The starting design is an antibody Fv modelled against part of bacterial methionine synthase, where it sits across several helices and their neighbouring loops.

Target sequence: MKPVGKVIIGTVKGDLHDIGKNLVAMMLQGNGFEVVDLGVDVAPEKFIDSVKETGATVIALSALLTTTMPGMKQTIDALQAAGVRDNVKVMIGGAPVTQKFSDEIGADGYAPDAASAVDLAKVLVGIAA

Starting design: VH: QVQLQESGPGLVKPSETLSLTCTVSGFSVSSYAVHWVRQAPGKGLEWLGVIASKGLAAYNTPFTSRLTISVDTSKNQFSLKLSSVTAADTAVYYCARRGFGGFEHWGQGTLVTVSS VL: EIVLTQSPDFQSVTPKEKVTITCRASQSVEDNLHWYQQKPDQSPKLLIKHASTLVSGIPSRFSGSGSGTDFTLTINSLEAEDAATYYCQQNFVDPVTFGQGTKLEIK

Every structure and outcome described here is a computational prediction, and none has been measured. Residues are numbered sequentially along each chain, not by an antibody scheme.

Heavy-chain H35 and R98 meet target D119, while CDR-H2 lies against target L120 and reaches Q99 and D103. The light chain covers the target's G30 to G32 stretch and engages its K122.

## Round 1: Heavy-chain 56 and light-chain 94

What happens when heavy-chain L56I is paired with light-chain D94T? The variant ranks lower than the starting design, which remains the running best. L56 rests against target I127, and D94 forms a salt bridge with target K122. Isoleucine branches differently and threonine has no charge, so either could be responsible, but the variant cannot be placed reliably on the target.

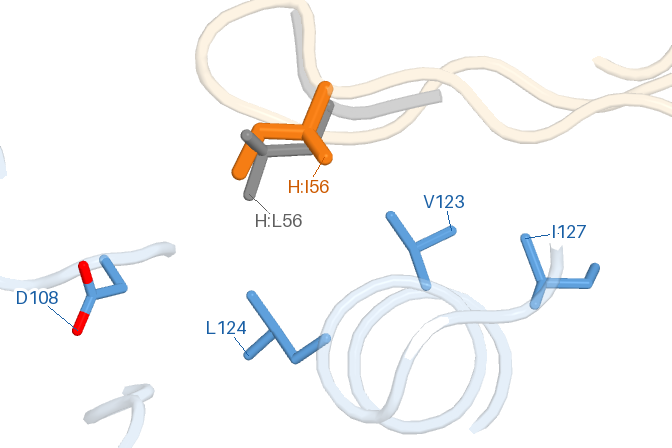
Heavy-chain L56I near target D108, V123, L124 and I127, with the old side chain gray, the new one orange and target residues blue. Each close-up shows one of several predicted models, with close polar atoms joined by dashes; the discussion ignores those that don't recur across predictions.

## Round 2: Heavy-chain 57

How does heavy-chain A57Y fare? It is predicted to bind more weakly than the running best. This CDR-H2 alanine only grazes target V123. A tyrosine ring may be too large here, although its position is uncertain.

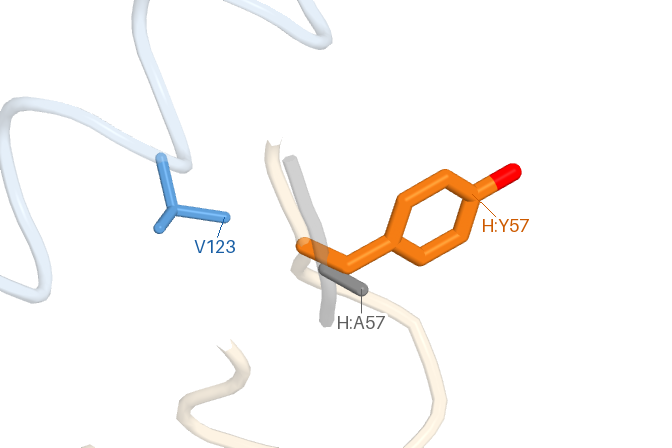
Heavy-chain A57Y, laid onto the earlier design's pose, beside target V123.

## Round 3: Light-chain 91

What does light-chain N91Y do in CDR-L3? Predicted affinity is lower. N91 hydrogen-bonds to target K122 through its backbone, which tyrosine could also do in principle. No dependable pose emerges, so it is only an inference that the ring displaces the loop.

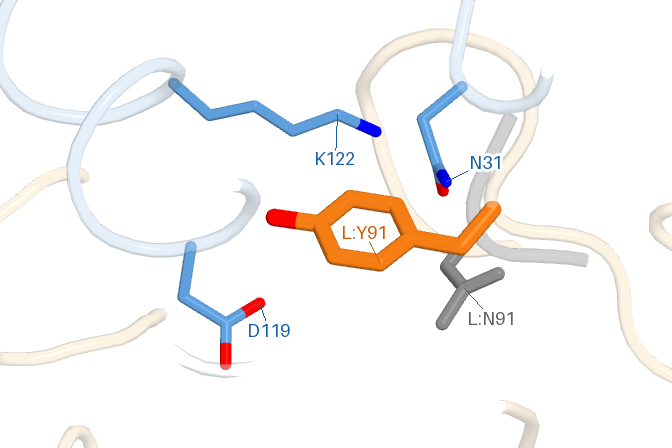
Light-chain N91Y with target N31, D119 and K122.

## Round 4: Heavy-chain 99

How does CDR-H3 respond to heavy-chain G99S? The design ranks lower. G99 makes only glancing contact with target A115, and the serine's contacts are unresolved. Glycine allows backbone shapes that other residues resist, and the loop may need one of them.

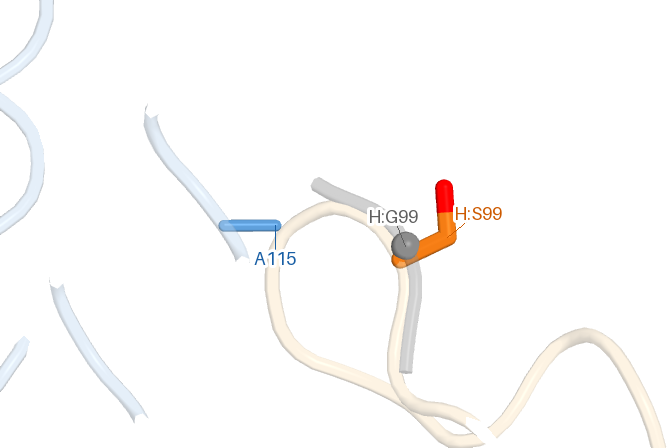
Heavy-chain G99S beside target A115.

## Round 5: Heavy-chain 52

What follows from heavy-chain A52M? Binding is predicted to be weaker. A52 nestles against L120 and V123 on a target helix. Methionine is also hydrophobic but much longer, so crowding is plausible, though the model is too uncertain to show it.

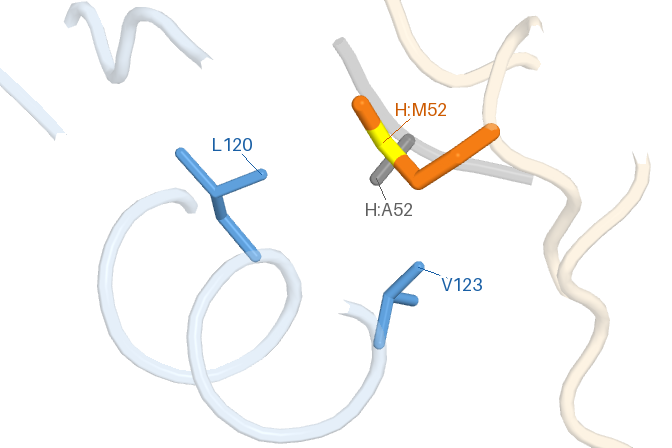
Heavy-chain A52M with target L120 and V123.

## Round 6: Light-chain 92

Where does light-chain F92S rank? It falls below the running best. The phenylalanine lies against target M1, G30, N31 and G32. The variant has no trustworthy pose, but a small polar serine would probably cover much less of that surface.

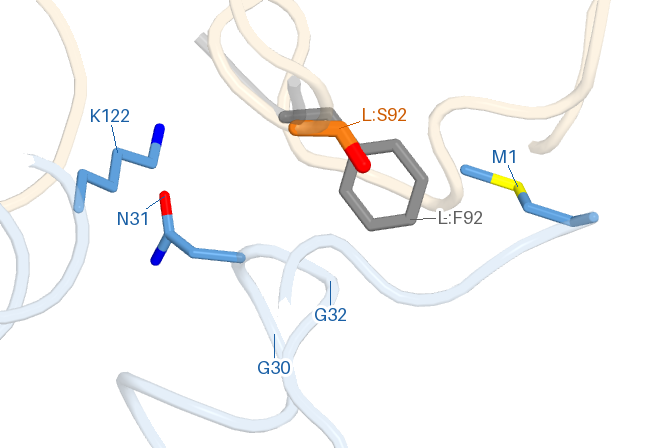
Light-chain F92S with target M1, G30, N31, G32 and K122.

## Round 7: Heavy-chain 53

What is the effect of heavy-chain S53F? Predicted affinity drops. S53 hydrogen-bonds to target Q99 and the backbone of target Y110, while fitting against the target's G109 and L120. Phenylalanine's placement is unclear, but it lacks a hydroxyl and probably needs more room than this site offers.

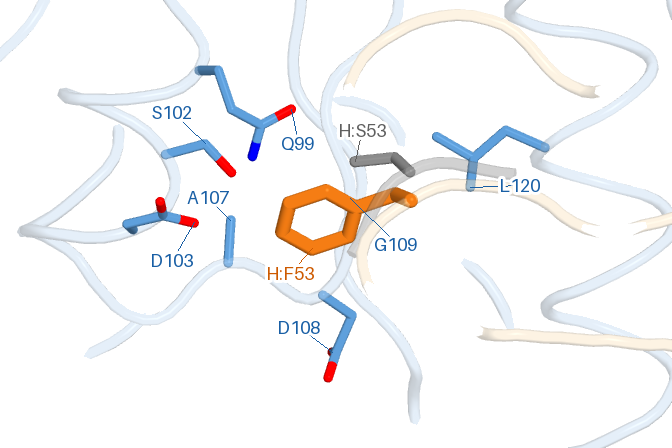
Heavy-chain S53F among target residues including Q99, D103, G109 and L120.

## Round 8: Heavy-chain 52 and 53

How do heavy-chain A52T and S53Q perform together? The pair ranks lower. A52 contacts target L120 and V123, and S53 bonds to target Q99 and Y110, whereas neither replacement can be located with confidence. Both add bulk, consistent with a close fit here, but their effects cannot be separated.

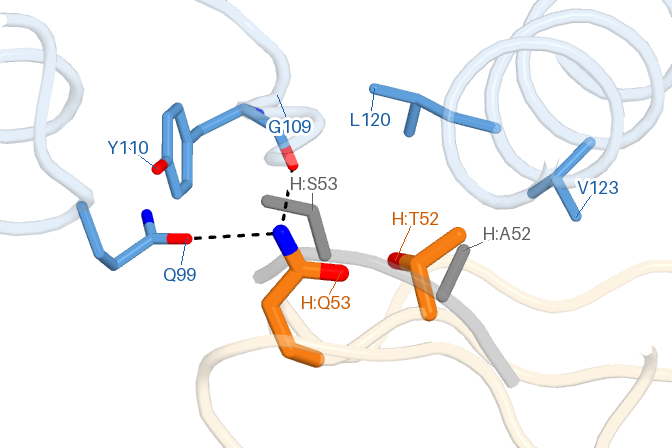
Heavy-chain A52T and S53Q with target Q99, G109, Y110, L120 and V123.

## Round 9: Light-chain 92

What about light-chain F92N? This variant is predicted to bind more weakly than the running best, still the starting design. No clear arrangement replaces the ring's contacts with target M1 and G30 to G32. As with serine, a smaller polar side chain seems a poor match for this patch.

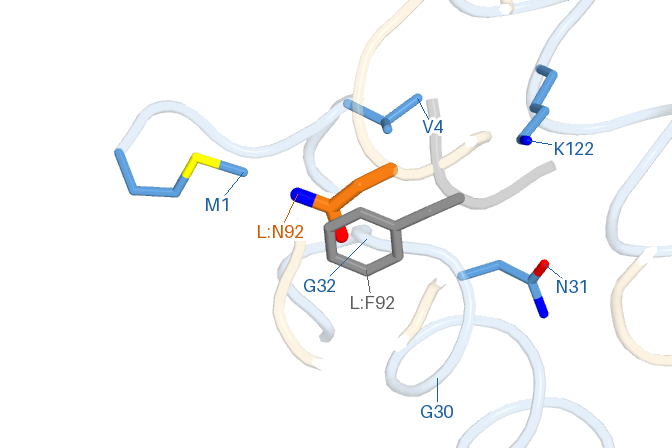
Light-chain F92N with target M1, V4, G30, N31, G32 and K122.

## Round 10: Heavy-chain 57

What comes of heavy-chain A57T? It ranks higher and becomes the running best. Threonine just brushes target V123, as alanine does, so the contacts do not explain the gain. A small branched side chain might steady CDR-H2 without the bulk of tyrosine.

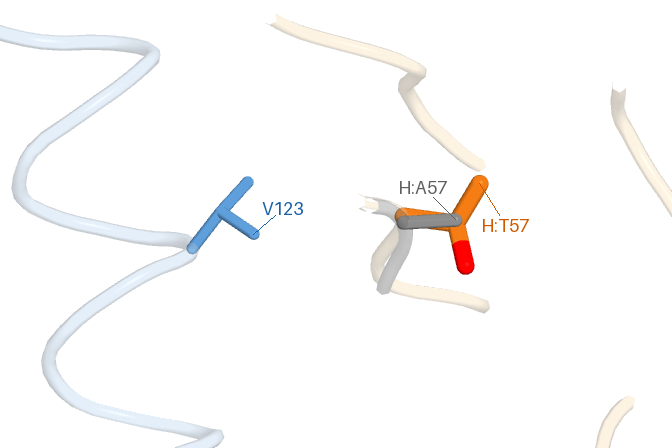
Heavy-chain A57T beside target V123.

## Round 11: Heavy-chain 98

With A57T carried forward, how does heavy-chain R98N fare? Predicted affinity is far lower. R98 forms a salt bridge with target D119, hydrogen-bonds to the backbone of target A115 and leans on target V118. The variant's pose is uncertain, but short, neutral asparagine probably cannot stand in for arginine's reach and charge.

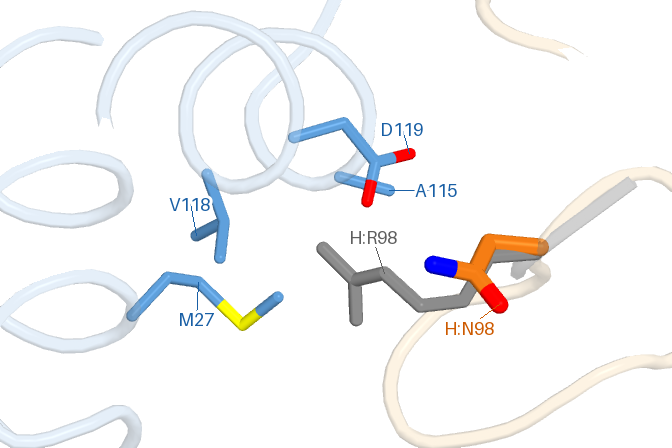
Heavy-chain R98N, laid onto the earlier design's pose, with target M27, A115, V118 and D119.

## Round 12: Heavy-chain 35

What does heavy-chain H35D do in CDR-H1? The design ranks far below the running best. H35 hydrogen-bonds to target D119. Aspartate would bring one negative charge close to another, making repulsion a likely cause, though there is no reliable structure to confirm it.

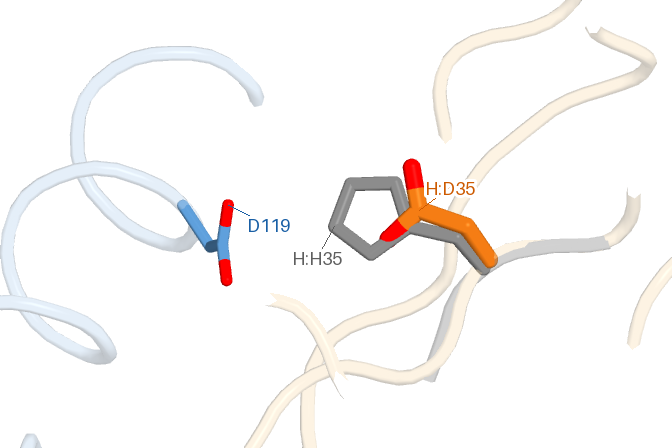
Heavy-chain H35D, laid onto the earlier design's pose, beside target D119.

## Round 13: Heavy-chain 99

How does heavy-chain G99S behave now that A57T is present? It is predicted to bind far more weakly than the running best. Glycine again only skims target A115, and the serine variant again settles into no clear pose. A loss in both backgrounds suggests that the loop needs glycine's flexibility or small size.

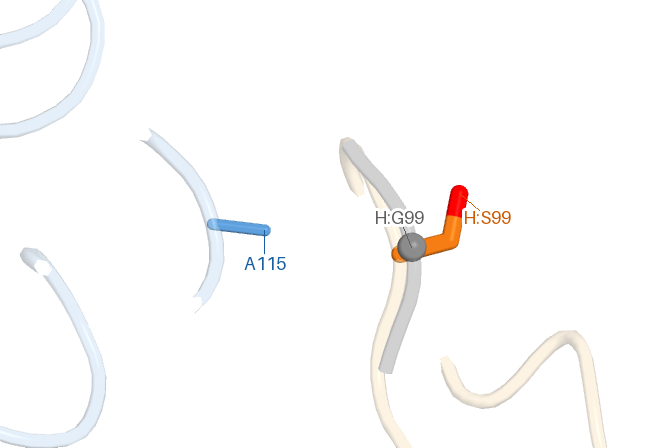
Heavy-chain G99S next to target A115.

## Round 14: Heavy-chain 31 and light-chain 92

What results from combining heavy-chain S31M with light-chain F92S? The combination ranks far lower. S31 touches target Y110 and P112, and F92 covers target M1 and G30 to G32, while the new contacts cannot be assigned. F92S is unfavorable alone in round 6, so the part played by S31M is unknown.

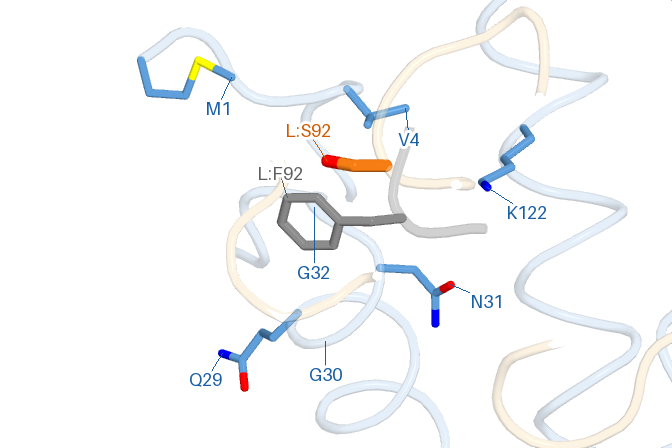
Light-chain F92S among target residues including M1, G30, N31 and G32.

## Round 15: Heavy-chain 100

What happens with heavy-chain F100E in CDR-H3? The design is predicted to bind more tightly, and the replacement joins A57T in the running best. Phenylalanine contacts target M27, A114 and A115, whereas glutamate keeps only M27. Elsewhere, heavy-chain R98 gains packing against target D119, and light-chain N32 loses its hydrogen bond to target N31.

Glutamate's methylene groups can lie against methionine while its charged end faces water. The change may also let R98 settle more closely, but these mixed shifts do not fully explain the gain.

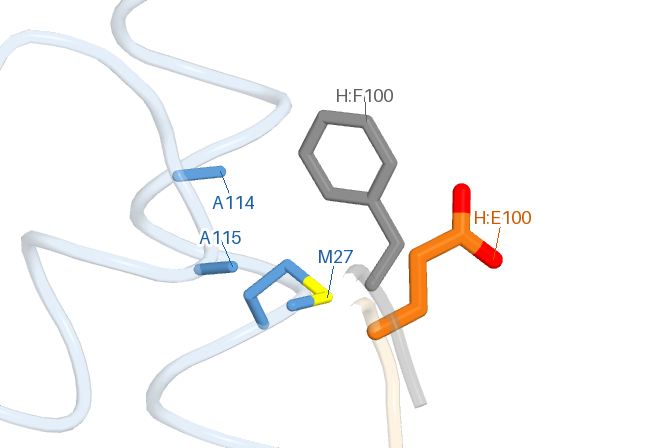
Heavy-chain F100E with target M27, A114 and A115.

## Round 16: Light-chain 55 and 92

How do light-chain V55E and F92L fare together? Predicted affinity is higher, and both are kept. Position 55, in CDR-L2, has no consistent target contact as either valine or glutamate. In the running best, F92 touches target M1, N31 and G32; leucine instead meets target V4 and makes a backbone hydrogen bond to target K122.

Unlike serine and asparagine, leucine remains hydrophobic, which may suit this patch. Neither replacement is tested alone, however, so the credit belongs to the pair.

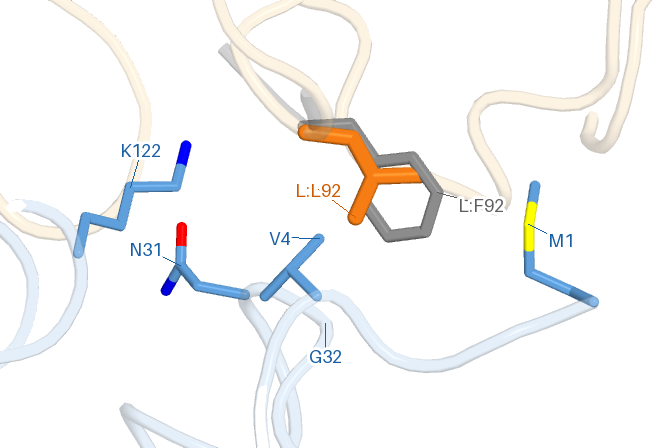
Light-chain F92L with target M1, V4, N31, G32 and K122.

## The resulting design

The overall best carries heavy-chain A57T and F100E with light-chain V55E and F92L. It ranks far higher than the starting design, and its interface is predicted with confidence.

Final design: VH: QVQLQESGPGLVKPSETLSLTCTVSGFSVSSYAVHWVRQAPGKGLEWLGVIASKGLTAYNTPFTSRLTISVDTSKNQFSLKLSSVTAADTAVYYCARRGEGGFEHWGQGTLVTVSS VL: EIVLTQSPDFQSVTPKEKVTITCRASQSVEDNLHWYQQKPDQSPKLLIKHASTLESGIPSRFSGSGSGTDFTLTINSLEAEDAATYYCQQNLVDPVTFGQGTKLEIK

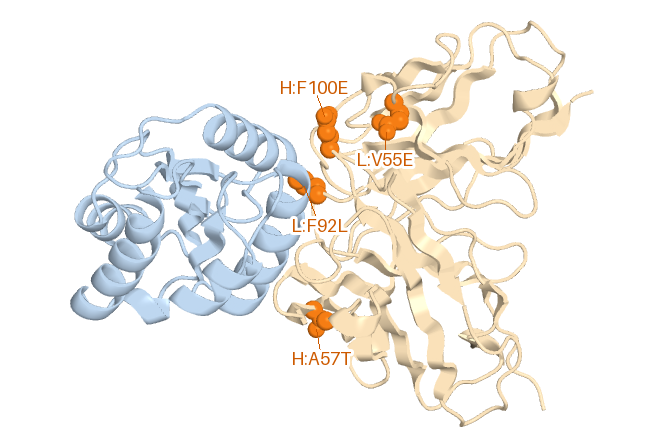
The whole final complex, with the target pale blue, the binder pale orange and side chains that differ from the start as orange spheres.

## What this target wants

The predictions favor a binder that meets target D119 with a long, positive side chain at heavy-chain 98 and a hydrogen-bonding histidine at heavy-chain 35. In CDR-H2, they favor small A52 and S53 against target L120, with the serine bonding to target Q99 and Y110. Heavy-chain K54 adds a salt bridge to target D103, and heavy-chain L56 a hydrophobic contact with target I127, though neither is tested alone.

On the light chain, the preferred design holds target K122 through the backbones of N91 and L92 and offers a hydrophobic side chain to target V4. On the heavy chain, the predictions also prefer threonine at 57, glycine at 99 and glutamate over phenylalanine at 100.

They argue against an acid at heavy-chain 35, a short neutral residue at heavy-chain 98, small polar residues at light-chain 92, and bulky replacements at heavy-chain 52, 53 and 57 or light-chain 91.